The target was an Arf-GAP domain-containing protein from Bilateria, possibly a single domain of it: LVCPNEHGPGQLPVSDAKRKQEETHLKMLREMTSQPPNRKCFDCDQRGPTYANMTVGSFVCTTCSGILRGLNPPHRVKSISMTTFTLQEIEFLQKHTNEVCKYIWLGLYDDKTLVVPDFRQPQKVKEFLQEKYEKKRW

The starting binder was a 117-residue nanobody: EVQLVESGGGLVQPGRSLTLSCAASGSPFIEDTMGWYRQAPGKQRELVAAIYDEFARPADSVKGRFTISRDNAKNSIYLQMNSLRPEDTALYYCARRRSPDSPRLYWGQGTQVTVSS

In silico complex, binder last:
Amino acid sequence: LVCPNEHGPGQLPVSDAKRKQEETHLKMLREMTSQPPNRKCFDCDQRGPTYANMTVGSFVCTTCSGILRGLNPPHRVKSISMTTFTLQEIEFLQKHTNEVCKYIWLGLYDDKTLVVPDFRQPQKVKEFLQEKYEKKRW
Amino acid sequence: EVQLVESGGGLVQPGRSLTLSCAASGSPFIEDTMGWYRQAPGKQRELVAAIYDEFARPADSVKGRFTISRDNAKNSIYLQMNSLRPEDTALYYCARRRSPDSPRLYWGQGTQVTVSS
Repeated sequence: LVCPNEHGPGQLPVSDAKRKQEETHLKMLREMTSQPPNRKCFDCDQRGPTYANMTVGSFVCTTCSGILRGLNPPHRVKSISMTTFTLQEIEFLQKHTNEVCKYIWLGLYDDKTLVVPDFRQPQKVKEFLQEKYEKKRW
Repeated sequence: EVQLVESGGGLVQPGRSLTLSCAASGSPFIEDTMGWYRQAPGKQRELVAAIYDEFARPADSVKGRFTISRDNAKNSIYLQMNSLRPEDTALYYCARRRSPDSPRLYWGQGTQVTVSS
């Protein structure tokens, strides 16, 4: 005698539950990065951020993530697609995002005195990020 | 139309505390980024702390000693300065930007803080 089994989400094996949680957190990240302020790197304005900056709560491109890890002190950056995020990390990112970071880190700069680098020149981008995050000039 | 008036500066001994205040005129206040800068003689002006909404960001050099806060009802921000050191001696300026897209910062005239024995 064979009873039909209906499979639902009510009771998952441990490995499936962990996988489902990780998929949920990744979906939340993708939803955040789809919002207009988060579609560009916070630090250089290139499209398609690939990392989260967990030190300040922003989304950044691969190039800037490497530079940020080299600052003194280093920023903690995590690949959006290649790492897992805890709920606390997701909530931190949701509370900040690139828009809030803009007000916090760039809200007091004077446009007439700020020299924005050519972001295609990595050494110039590094110097700019040192002015922003290490020297906190603005 | 936008004016910033700082107060609370003075001469204090090392290890003591001061509270600076900055009253802003004009409206609205709530969505502004505000903060404190300082400039010692012969040195570059440096950020001390910024605040936007509930988010405060003290500079690393003063983190743990200085606290910025905001009172929207009084259109004011404050800088609580604890454990003052001689190197904190400077002219302290209040700064305000109405929006990140605004072309202009507004500055107060500054209030002097001198930390000396």

The site consisted of a helical stretch of the target from K95 to L106, the following loop around G107, L108 and Y109, and the C-terminal residues near K136 and W138. It offered aromatic and aliphatic surfaces, accessible backbone groups and several lysines. Numbering runs sequentially along each chain and follows no antibody scheme. The structures and binding outcomes here are all predictions, with no measurements behind them.

## Mutant 1

Y52→N, F55→Y and P100→D together scored below the starting design. Originally, binder Y52 rested against target Y103, F55 sat among target K95, H96, V100 and I104, and P100 lay against target K102 and Y103. The mutant could not be placed reliably on the target. All three changes added polarity at packing positions, a plausible cost, though their effects could not be separated.

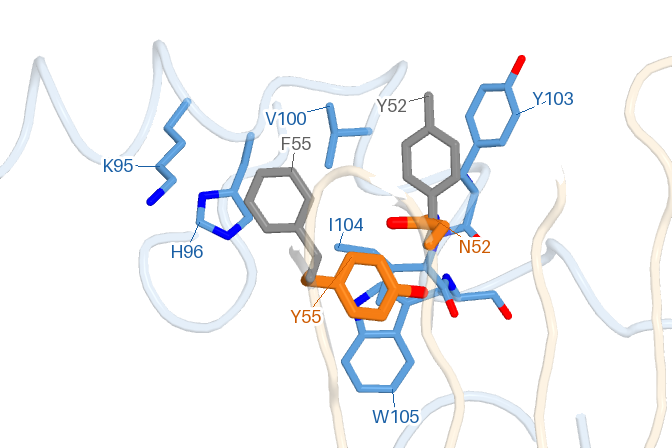
F55→Y and Y52→N are overlaid on the earlier pose near target H96, V100, Y103 and I104, with old side chains gray, new ones orange and target residues blue. Dashes in these pictures mark polar contacts in a single prediction; the text counts only contacts that most of the models share.

## Mutant 2

T33→I, G35→V, R97→K and P100→T ranked worse than the current lead, still the starting design. Binder T33 had hydrogen-bonded to the backbone of target Y103, and R97 to that of target G107 and Y109. Isoleucine lacks threonine's hydroxyl, and valine added bulk near target L108, but without a dependable pose these remained only possible causes.

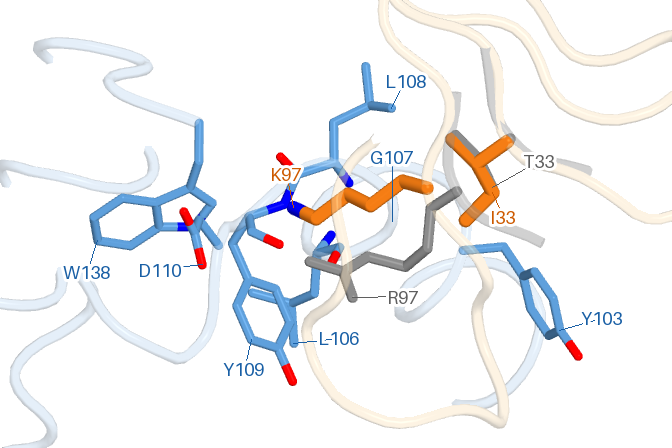
R97→K and T33→I are superimposed on the lead's pose beside target Y103 and G107 to Y109.

## Mutant 3

The combination of G35→L, Y52→V, E54→L and L105→V was computed to be unfavorable. It removed the ring facing target Y103 and the carboxylate that formed a salt bridge with target K95, and it shortened a side chain packed against target L108. No convincing complex emerged to show which loss mattered.

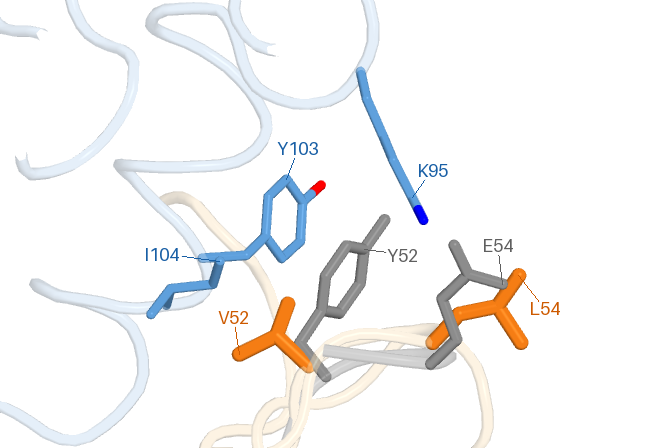
Y52→V and E54→L are laid onto the lead's pose with target K95, Y103 and I104.

## Mutant 4

Y52→N alone was predicted to weaken binding. Tyrosine had covered target Y103, whereas the asparagine variant had no well-defined binding mode. A small polar amide probably could not replace that broad ring contact. This change may have been enough to account for mutant 1.

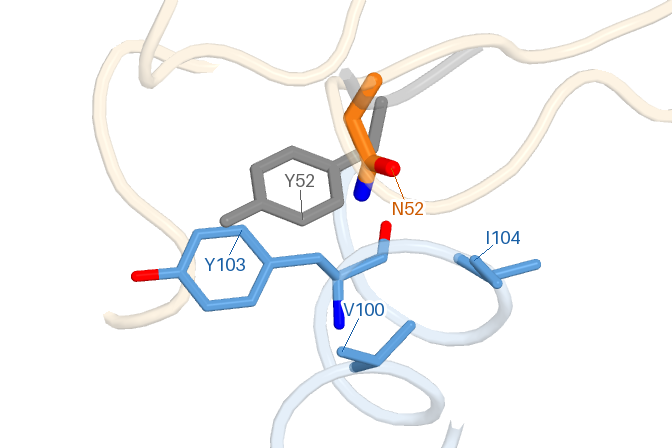
Y52→N is overlaid on the lead's pose next to target V100, Y103 and I104.

## Mutant 5

M34→G ranked about level with the current lead and was not kept. Methionine and glycine each only grazed target L108, suggesting that this side chain contributed little to the interface. The position usually points into a nanobody's core, so glycine could still carry a folding cost.

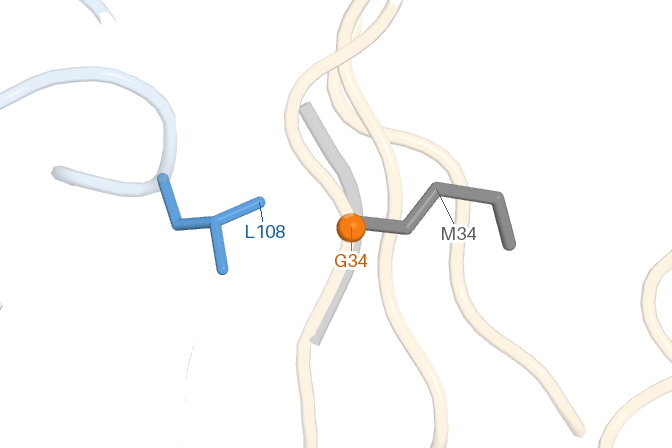
M34→G is shown near target L108.

## Mutant 6

With E31→L, A50→W, R97→I and P100→I, the nanobody was predicted to bind more weakly. Binder E31 and A50 had made only glancing contact with target Y103 and L108, respectively. Isoleucine could not supply the side-chain hydrogen bonds of binder R97, and tryptophan may have crowded target L108, although the mutant's placement was too uncertain to tell.

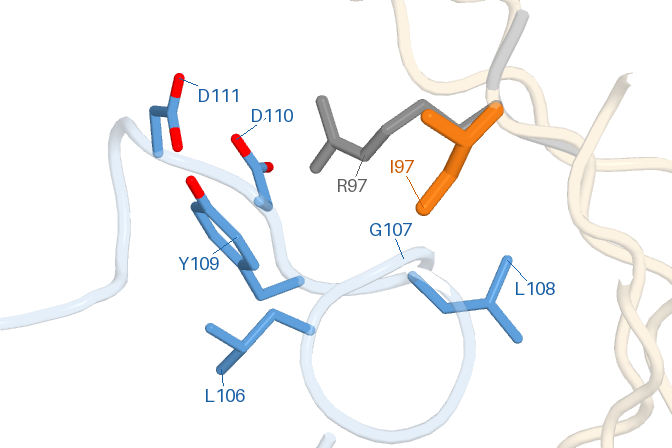
R97→I is superimposed on the lead's pose along target L106 to D111.

## Mutant 7

Y52→F, R97→K, P100→A and D101→N scored below the current lead. Each looked mild, yet together they left no trustworthy pose. Among other things, the set neutralized the binder's salt-bridge partner for target K102 and removed the proline lying against target K102 and Y103. Either might have loosened CDR3's hold on the helix.

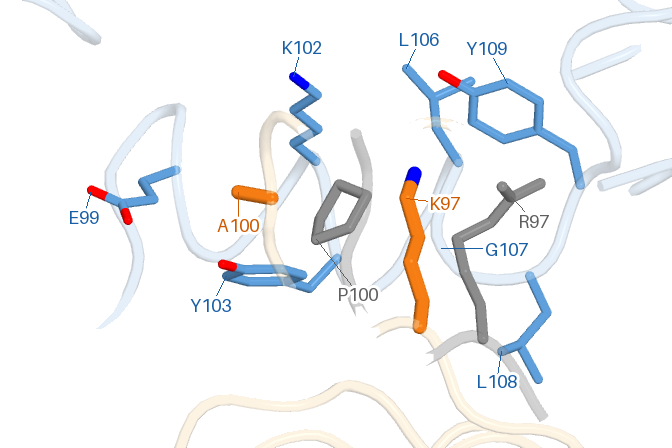
R97→K and P100→A appear with target K102, Y103, G107 and Y109.

## Mutant 8

Y52→K was computed to be unfavorable. The tyrosine's packing against target Y103 gave way to an unresolved binding mode. Lysine is long, but also flexible and charged. Taken with the asparagine result, this suggested that the position needed a flat, largely nonpolar surface.

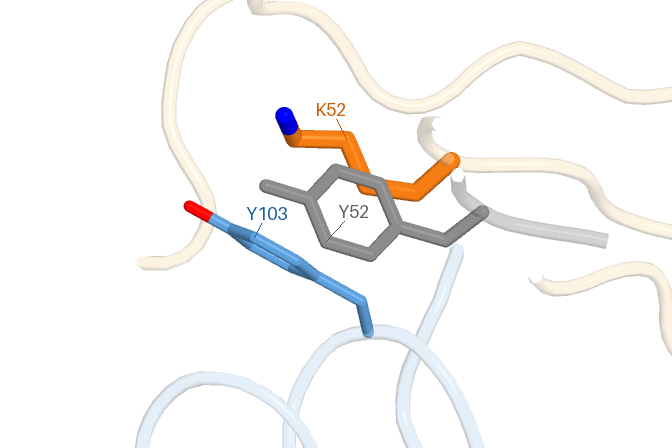
Y52→K is shown beside target Y103.

## Mutant 9

M34→N, R57→W, A95→Y and D101→W together ranked worse. Binder R57 had hydrogen-bonded to the backbone of target I104 and W138 while leaning on target I104 and W105, spanning two parts of the site. Tryptophan was unlikely to reproduce that reach, and the charge pairing with target K102 was removed too. The new contacts could not be modelled with confidence.

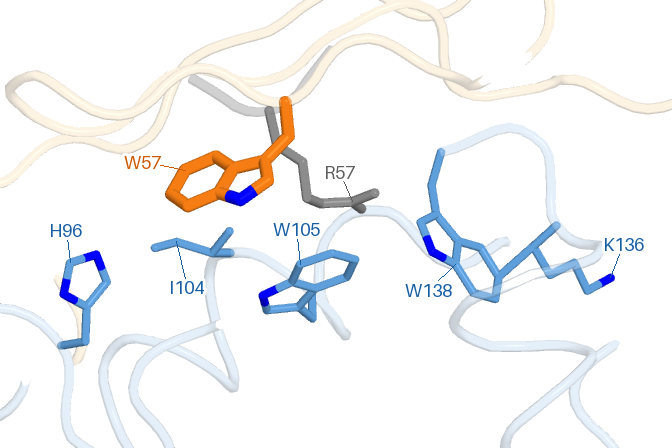
R57→W is drawn among target I104, W105, K136 and W138.

## Mutant 10

F55→Y, S102→L and L105→P were predicted to weaken binding. Binder S102 had no lasting target contact, while F55 nestled by target V100 and I104, and L105 met target L108. Burying a new hydroxyl at position 55 may have been costly, but that change was never tested alone and this mutant gave no reliable pose.

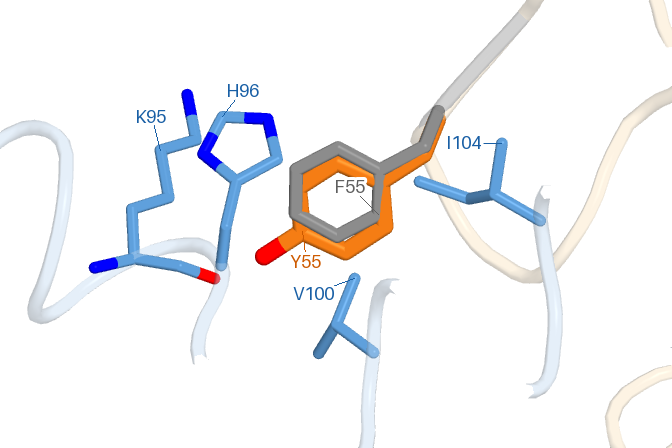
F55→Y is laid onto the lead's pose against target K95, H96, V100 and I104.

## Mutant 11

The mutant carrying G35→M, R97→L and L105→M scored below the current lead. Its position on the target was uncertain. Leucine could not make arginine's hydrogen bonds to target G107 and Y109, and methionine at 35 needed more room beside target L108. Every larger residue tried at binder 35 accompanied a loss, though always alongside other changes.

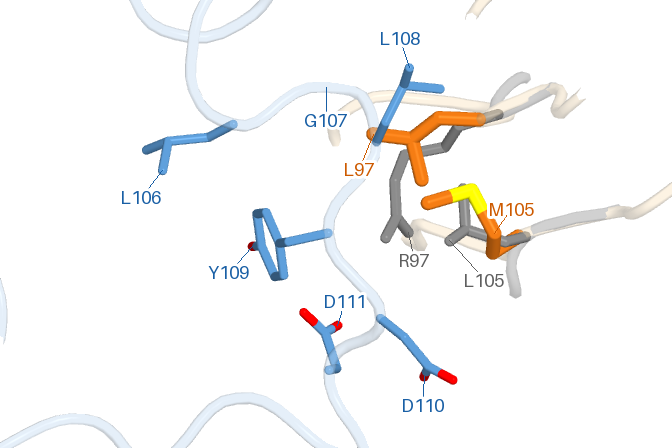
R97→L and L105→M are overlaid on the lead's pose by target L106 to D111.

## Mutant 12

R97→K alone was predicted to bind far more tightly, and this mutant became the current lead. Lysine kept the packing against target G107 and the hydrogen bond to the backbone of target Y109. The hydrogen bond to G107 disappeared, as did binder L105's packing against target L108.

Those contacts did not explain so large a gain. Perhaps the compact amine fitted the target loop with less strain than arginine's broad guanidinium. Mutants 2 and 7 had contained the same change, so their companion changes apparently masked its benefit.

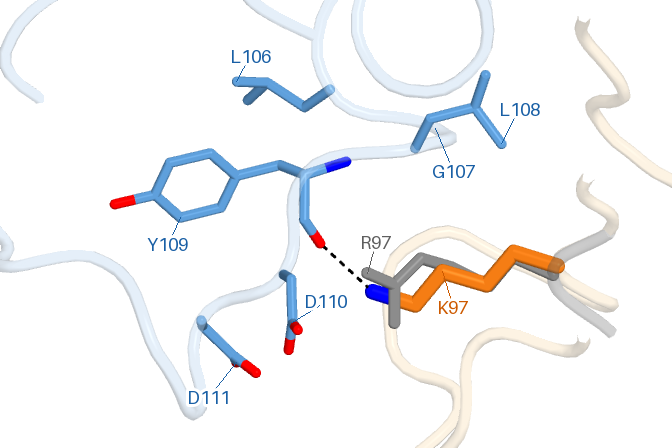
R97→K is shown against target L106 to D111.

## Mutant 13

T33→V, M34→L, R57→T and P58→E ranked far worse than the new lead, and no credible pose was found. Valine matches threonine's shape but lacks the hydroxyl for bonding to the backbone of target Y103. Threonine at binder 57 was probably too short to bridge target I104 and W138. Losing these backbone anchors was a reasonable explanation, though neither loss was isolated.

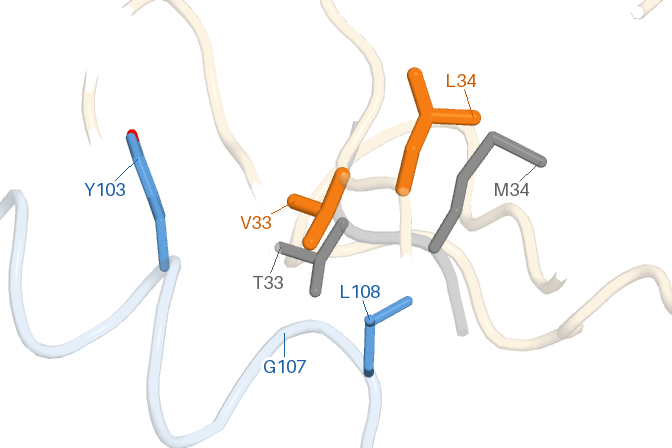
T33→V and M34→L appear near target Y103, G107 and L108.

## Mutant 14

E31→R, P58→Y, S99→D and L105→P scored above the current lead, and all were carried forward. Binder R31 only brushed target Y103, as glutamate had, and Y58 gained a faint contact with target K136. D99 gave up serine's packing on target Y103, while P105 lay against target D110, as leucine had in the lead.

Nearby, binder P103 gained a backbone-to-backbone hydrogen bond with target D111, and binder R104 packed against target K112, which also brought like charges together. Proline may have reshaped CDR3, but it had also been part of unfavorable mutant 10, and no single change could be credited.

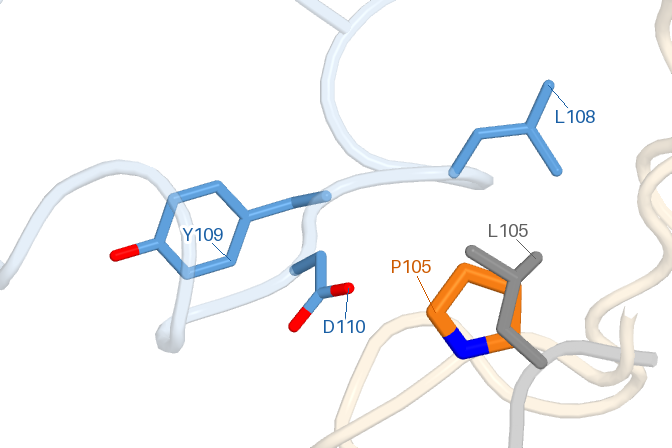
L105→P is drawn with target L108, Y109 and D110.

## Mutant 15

D99→S, S102→A and P105→L were predicted to strengthen binding and were kept. The restored binder S99 lightly touched target Y103, the restored L105 still met target D110, and A102 lost serine's marginal contact with target Y109.

Binder R104's charge no longer sat close to that of target K112. That relief may have outweighed losing binder P103's hydrogen bond to target D111 and binder K97's packing on target L108. The result also suggested that the previous gain could be held without D99 or P105.

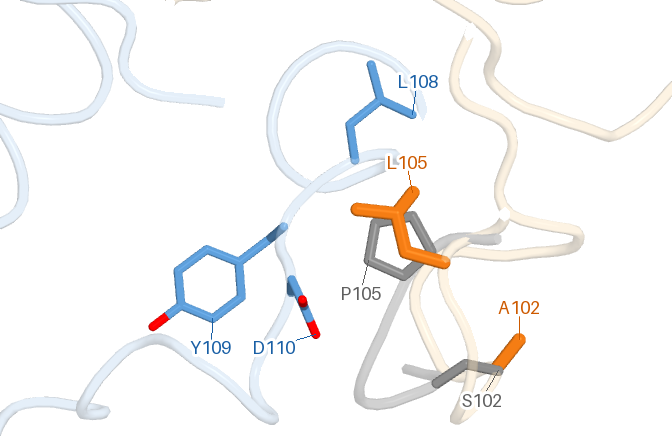
P105→L and S102→A are shown beside target L108, Y109 and D110.

## Mutant 16

A95→W was computed to be strongly unfavorable and was dropped. Alanine had only skimmed target L108, and with tryptophan the complex became poorly defined. The large indole probably had no room there, so a light contact need not mean spare space.

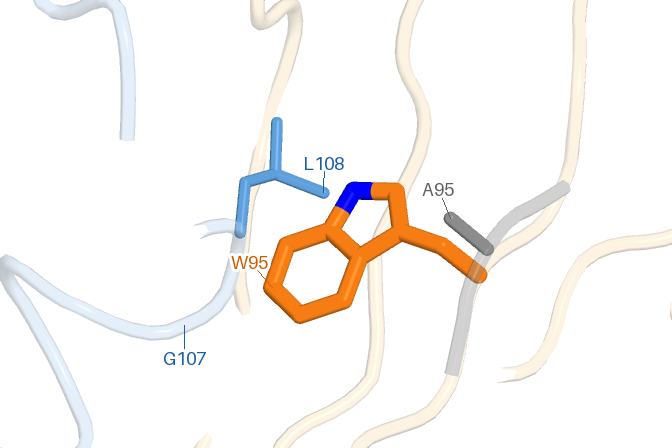
A95→W appears next to target G107 and L108.

## The resulting design

The best design overall was mutant 15, which ranked far better than the start and had a confidently predicted interface. It carried E31→R, P58→Y, R97→K and S102→A.

Final sequence: EVQLVESGGGLVQPGRSLTLSCAASGSPFIRDTMGWYRQAPGKQRELVAAIYDEFARYADSVKGRFTISRDNAKNSIYLQMNSLRPEDTALYYCARKRSPDAPRLYWGQGTQVTVSS

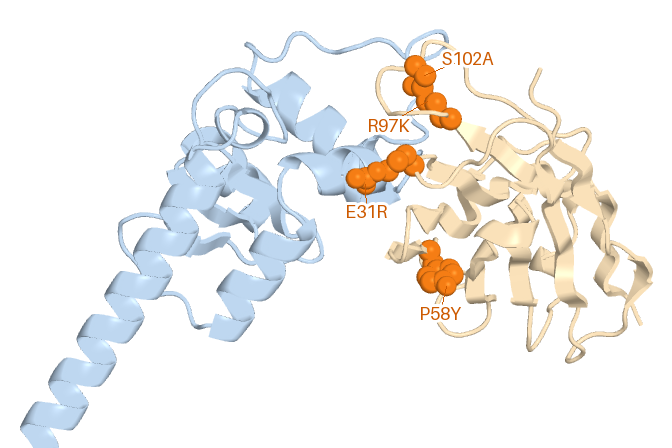
The whole complex is shown with the target pale blue, the binder pale orange and the side chains that differ from the start as orange spheres.

The predictions favored aromatic residues against the target helix: binder Y52 on target V100, Y103 and I104, with F55 alongside. They also favored side chains that hydrogen-bond to target backbone, namely binder T33 to Y103, R57 to I104 and W138, and K97 to Y109. Tyrosine at 52 and lysine over arginine at 97 had support from single changes, while the others rested on modelled contacts and combined changes.

Around these, binder Y37 and L47 supplied hydrophobic cover for target L108 and W138, and binder P100 packed on target K102 and Y103. The acidic binder residues E54, D60 and D101 paired with target K95, K136 and K102, respectively. The predictions argued against a small polar or positively charged residue at binder 52 and a bulky one at 95. More tentatively, they disfavored enlarging binder G35 or stripping hydrogen-bond donors from positions 33 and 97 or the long arginine from 57.